A glutamate set just after a proline, in a helical stretch crowded with acidic side chains, was the most distinctive residue of this site on a TfoX-like protein from Roseobacteraceae. The binder was an antibody Fv, with VH and VL each numbered sequentially along the chain. All structures were models, and whether binding rose or fell was a computed prediction that no experiment checked.

Target: MALGDSDIAFALELFEPLGDLTTRRMFGGMAIYHQGVIFALLRSDATLLLKAEGDFRARLEADGWDRWTHTRKNGTETSMPYYIIPSEVLDDPESASDLARASLDSR

Starting Fv: VH: QVQLVQSGAEVKKPGASVKVSCKASGYDFLLSYIHWVRQAPGQGLEWIGKILPFVRATHFNQKFEDRATLTVDRSTSTVYMELSSLRSEDTAVYYCAKQKKYIMDYWGQGTTVTVSS VL: DIQMTQSPSSLSASVGDRVTITCRTSGNINNKLAWYQQKPGKAPKLLIYNANTLEDAVPSRFSGSGSGTDYTLTISSLQPEDFATYYCQHYSGTSTTFGGGTKVEIK

That glutamate, target E94, formed a salt bridge with VH K50 and also met VH Y33 and VL T94. Target D91, D92 and P93 faced CDR-H3, while D98 accepted hydrogen bonds from VH Y33 and H59. VH F54 rested on a second patch, made of target R59, L60, D63 and L99. Each mutant was compared with the template, the best design up to that point.

The combination VH L30E, Y33H, F54G and Y102F ranked worse than the starting Fv. No reliable pose emerged, so only the old contacts could be read. VH L30 had grazed target D63, Y33 had hydrogen bonded to D98 and the backbone of E94 and S95, F54 had covered the L60/L99 patch, and Y102 had leaned on P93. Removing the ring at 54 or adding an acid near D63 could each have been costly, but the effects were not separable.

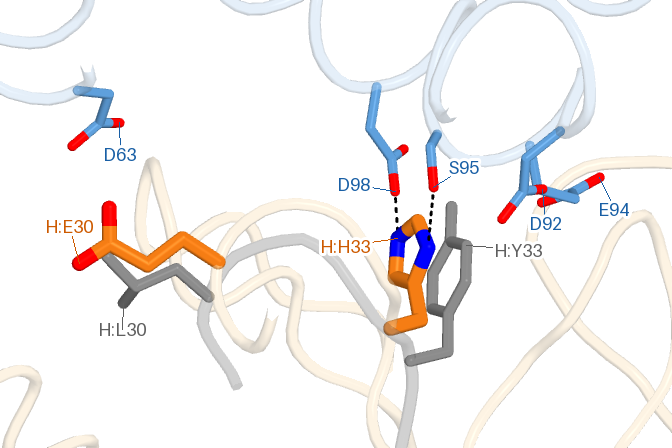
VH Y33H and L30E near target D63, E94, S95 and D98, with old side chains gray, new ones orange and target residues blue. Dashes in these pictures mark polar contacts in a single prediction; the discussion ignores those that don't recur across predictions.

With VH Y33N, K50A, F54D and Q99M, the mutant scored below the template. Its placement was uncertain. Alanine could not replace the VH K50 salt bridge to target E94, and methionine was a poor substitute for the Q99 hydrogen bond to D92. The tyrosine at 33 shrank, and aspartate brought charge to the partly nonpolar patch under F54. Any of these may have contributed.

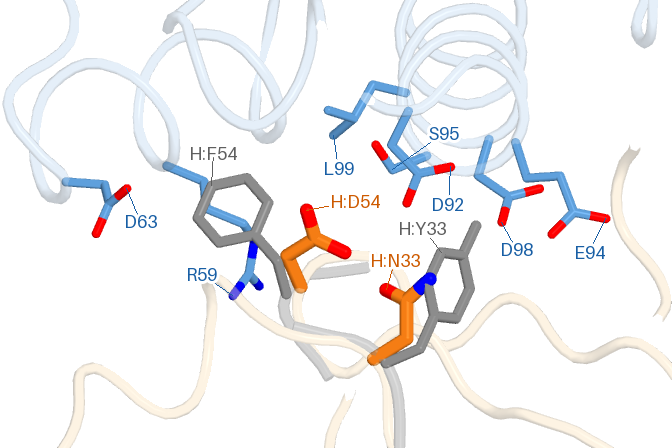
VH F54D and Y33N, laid onto the earlier pose, with target R59, D63, E94, D98 and L99.

VH V55E alone ranked worse. The valine had lightly brushed target F56, D98, L99 and A102, and the mutant could not be placed with confidence. A carboxylate among nonpolar side chains and beside D98 would probably pay for both lost water and charge repulsion.

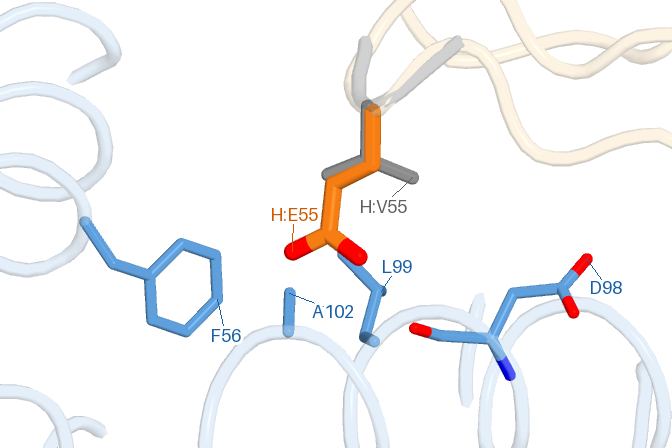
VH V55E, laid onto the earlier pose, with target F56, D98, L99 and A102.

VH R56L scored above the template and replaced it. The arginine had stood close to target R59, whereas leucine made no lasting contact. VL T94 also stopped packing on target E94. With no new interaction to credit, relief of repulsion between the arginines was the likeliest explanation.

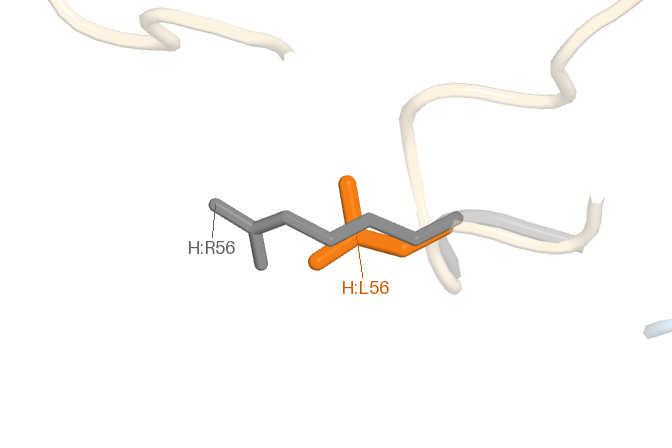
VH R56L, with no target residue close enough to be drawn.

On this template, VH Y33N ranked worse. Tyrosine had packed against target E94 and S95 and hydrogen bonded to D98 and the E94 backbone, while asparagine made only a hydrogen bond to S95. Against E94, VL T94 regained its packing and VH Y102 lost its own. In this setting, the shorter side chain apparently gave up more than its neighbors could recover.

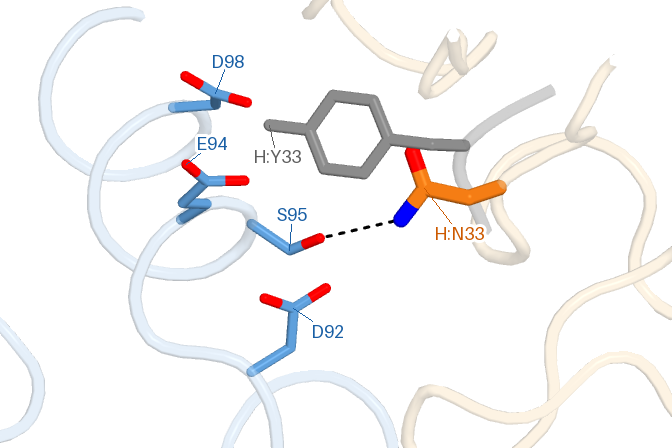
VH Y33N beside target D92, E94, S95 and D98.

The mutant carrying VH K50T also scored below the template. The lysine had paired with target E94, and without it no dependable pose was found. Threonine is short and neutral, so loss of the salt bridge was a plausible cause.

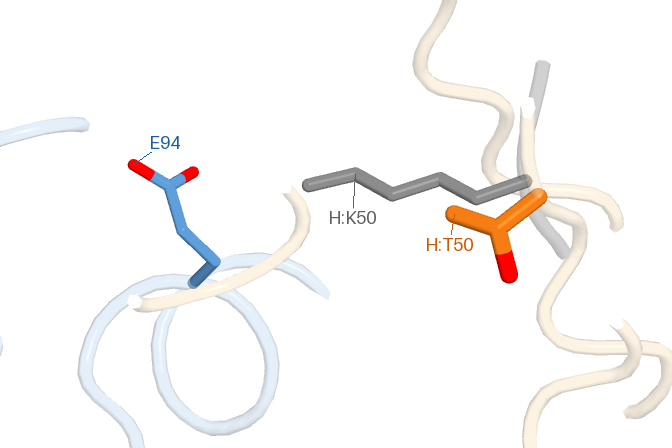
VH K50T beside target E94.

VH Q99R ranked better and was carried forward. In the template, glutamine had hydrogen bonded to target E94. Arginine packed against that residue and formed salt bridges with both D92 and E94, although VH Y102 no longer packed on E94. The longer side chain seemed to fit this acidic corner well, but one comparison could not separate shape from charge.

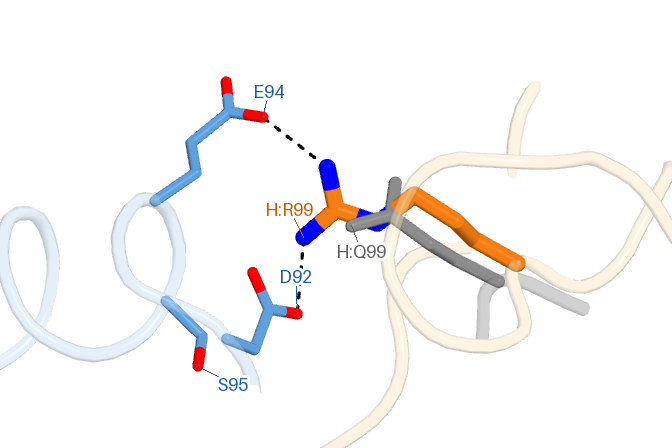
VH Q99R with target D92, E94 and S95.

Together, VH F54R, V55W and H59L with VL G93N scored far below the template. The model settled on no clear pose. VH F54 had lain against target R59, L60, D63, W65 and L99, V55 against F56, L99 and A102, and H59 had hydrogen bonded to D98. VL G93 had only skimmed E94. An arginine near target R59, crowding by tryptophan and the lost hydrogen bond were all possible liabilities, none of them tested alone.

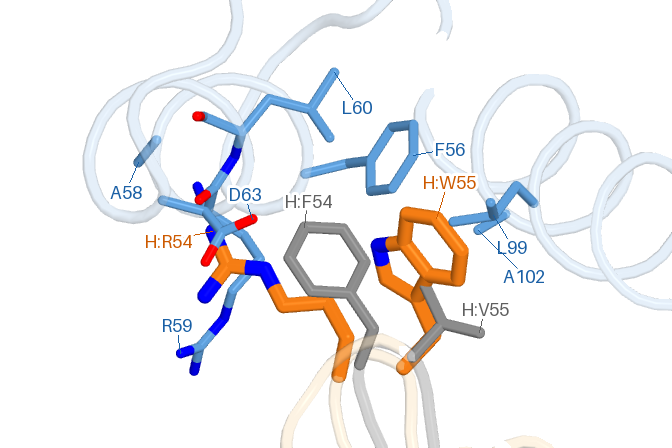
VH F54R and V55W, laid onto the earlier pose, with target F56, R59, L60, D63 and L99.

The single substitution VH D28N ranked far worse. The aspartate had been near the like charge of target E88, so neutralizing it might have been expected to help, yet the mutant had no trustworthy pose. The contacts did not explain this result.

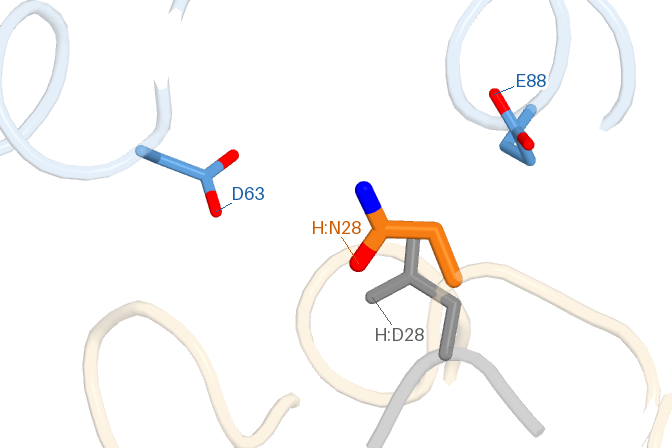
VH D28N near target D63 and E88.

VH R99E ranked about level with the template, which was retained. Salt bridges to target D92 and E94 gave way to a close approach of like charges. VH Y102 gained a hydrogen bond to D92 but left P93, and VH L31 lost its packing on V89. The new bond may have offset part of the cost. Still, tolerance of a full charge reversal meant that positive charge alone was an inadequate account of the earlier gain from arginine.

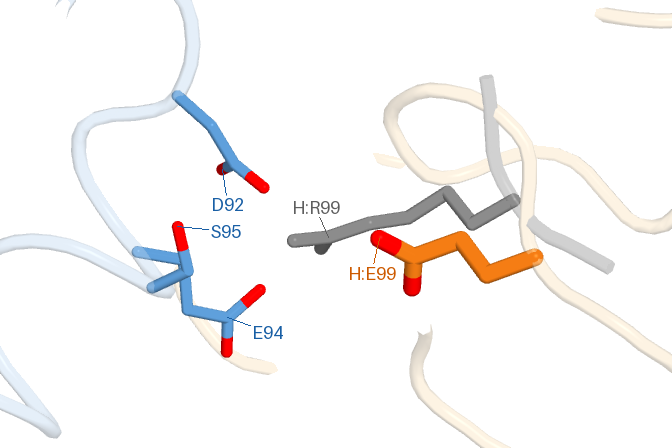
VH R99E with target D92, E94 and S95.

VH Y33N, now made alongside VH R99, scored above the template and took its place. Asparagine gave up the tyrosine's bonds to the target backbone and its packing on S95, but kept packing on E94 and a hydrogen bond to D98. Around it, the VH L31 backbone bonded to S95, H35 bonded to E94, and K50 packed against E94. VH F54 lost W65, while VH A57 and H59 lost their packing and hydrogen bond, respectively, with D98.

The template differed only by VH Q99R from the one in which Y33N alone had ranked worse. The smaller residue may have let its neighbors close around target E94, an arrangement that perhaps needed the arginine in place.

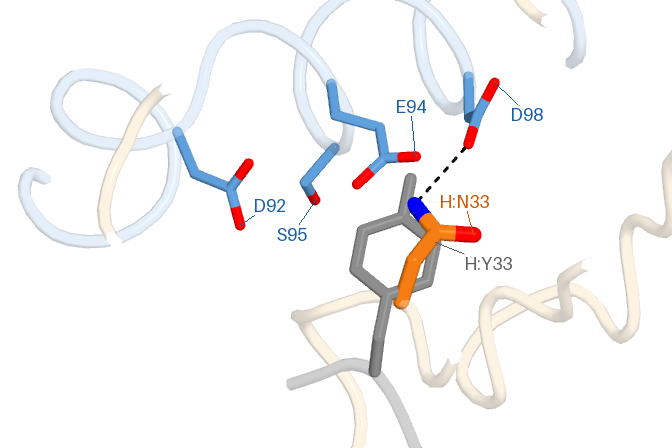
VH Y33N with target D92, E94, S95 and D98.

The VH F54L mutant ranked better and became the template. Leucine kept the backbone hydrogen bond to target R59 and the packing on D63, but gave up the ring's packing on R59, L60 and L99. Neighboring VH V55 now packed on L99. A smaller nonpolar side chain may have allowed CDR-H2 to settle more comfortably. The mutants with glycine, aspartate or arginine here had all ranked worse, though always with other substitutions present.

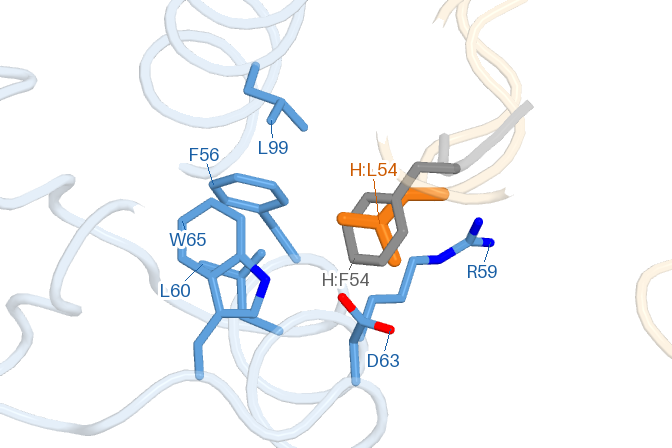
VH F54L with target F56, R59, L60, D63, W65 and L99.

VH K101E left the ranking essentially unchanged and was not kept. Lysine and glutamate both only grazed target D91, D92 and P93. Such a loosely engaged side chain was probably surrounded by enough water for its charge to matter little.

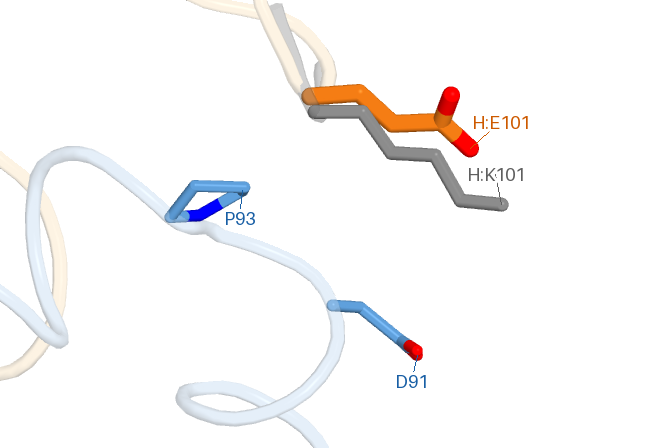
VH K101E near target D91 and P93.

A mutant with VH D28N, A57L, K101R and I103G scored above the template, and the whole set was carried forward. At VH 28, an aspartate now close to target D63 became an asparagine that brushed E88. VH L57 packed on D98, where alanine had made no stable contact. VH R101 turned the lysine's glancing approach into a hydrogen bond to the D91 backbone and packing on P93. Position 103 had no steady contact before or after.

The added reach at 57 and 101 offered a reasonable explanation, but no substitution could be credited individually. D28N had ranked far worse alone on an earlier template, and here it could have been helpful or merely tolerated.

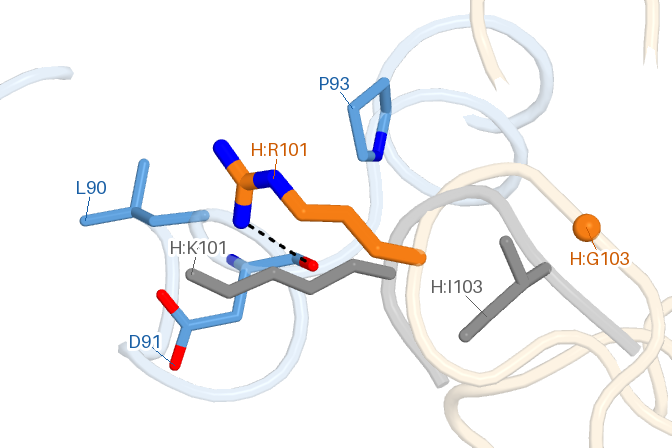
VH K101R and I103G with target L90, D91 and P93.

For VL S92M, the rank stayed about the same and the template stood. Neither serine nor methionine held a contact with the target, so the extra nonpolar surface presumably had nothing to cover.

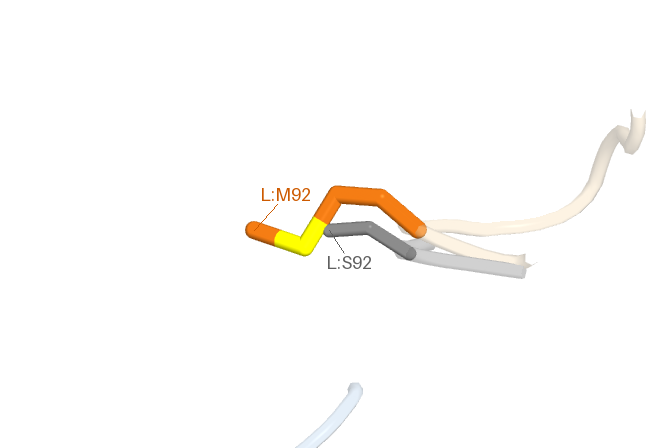
VL S92M, with no target residue near enough to be drawn.

VH D105A likewise scored on a par with the template and was set aside. Neither residue made a persistent target contact. Removing a negative charge away from the interface seemed to offer little, even against an acidic site.

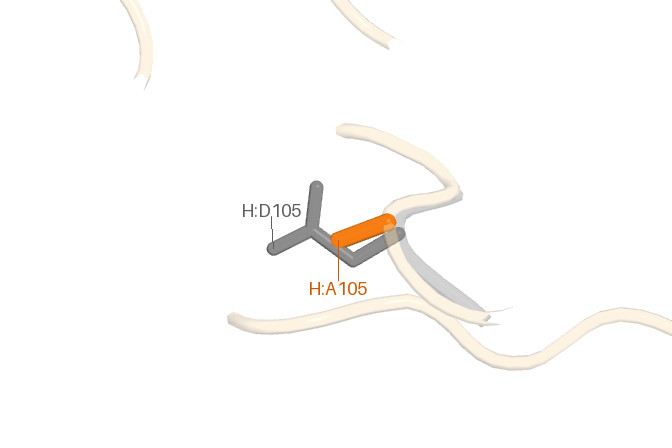
VH D105A, with no target residue within drawing range.

Combining VH N33Y, L56R, R99K and R101K gave a mutant that ranked far worse. No convincing pose remained. The substitutions replaced VH N33, which had engaged target E94 and D98, and restored an arginine at 56, where leucine had just reached R59. Lysines preserved the charge at 99 and 101 but may not have reproduced the arginines' contacts with E94, P93 and the D91 backbone. The loss could not be assigned to one position.

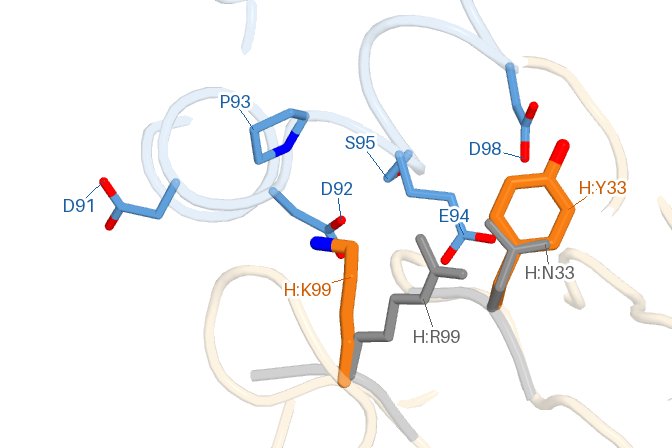
VH N33Y and R99K, laid onto the earlier pose, with target D91, D92, P93, E94, S95 and D98.

VH N33Y, L56W, R99H and K100Y together scored far below the template. The pose was again unresolved. VH N33 and R99 had both packed on target E94, with R99 also forming a salt bridge, while L56 and K100 had been at the fringes of R59 and D91. So many rings may have crowded the interface, and histidine was unlikely to match the reach of arginine, though neither idea was tested separately.

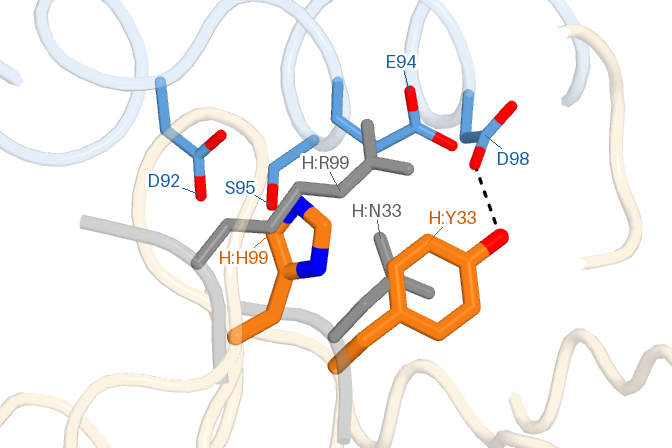
VH N33Y and R99H with target D92, E94, S95 and D98.

The best design overall carried VH D28N, Y33N, F54L, R56L, A57L, Q99R, K101R and I103G, with VL unchanged. It ranked far better than the start, and its interface was predicted with confidence.

Final Fv: VH: QVQLVQSGAEVKKPGASVKVSCKASGYNFLLSNIHWVRQAPGQGLEWIGKILPLVLLTHFNQKFEDRATLTVDRSTSTVYMELSSLRSEDTAVYYCAKRKRYGMDYWGQGTTVTVSS VL: DIQMTQSPSSLSASVGDRVTITCRTSGNINNKLAWYQQKPGKAPKLLIYNANTLEDAVPSRFSGSGSGTDYTLTISSLQPEDFATYYCQHYSGTSTTFGGGTKVEIK

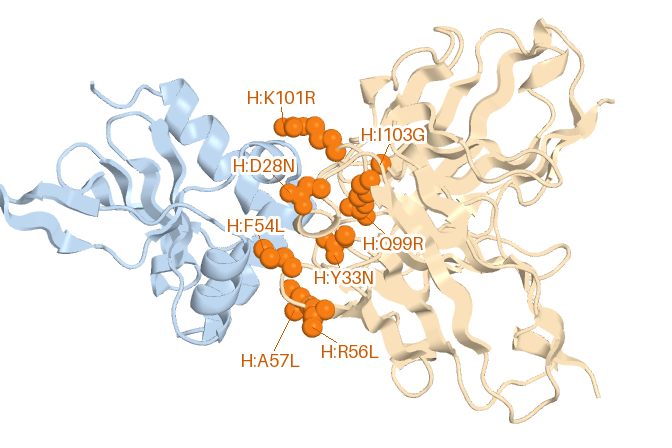
The final complex, with the target pale blue, the binder pale orange and side chains that differ from the start as orange spheres.

The predictions favored a VH-led interface centered on target E94. Lysine at VH 50 bridged E94 and D98, histidine at 35 hydrogen bonded to E94, and a small amide at 33 was preferred once arginine occupied 99. That arginine paired with E94, although glutamate ranked similarly on one template. At the edge, VH S32 bonded to target D92, R101 reached the D91 backbone, and both R101 and Y102 covered P93.

Elsewhere the models favored moderately sized nonpolar side chains. VH L31 packed on target W65, P86, E88 and V89, L52 on L99, L54 on D63 and W65, V55 on F56 and L99, and L57 on D98. The predictions argued against an acid at VH 55, an arginine at 56 facing target R59, and loss of the lysine at 50, and they disfavored combinations that put charge at 54 or bulky rings back around E94. Single substitutions without target contact before or after brought no predicted gain, and those at VH 28 and 33 had to be judged in the company of the other substitutions present.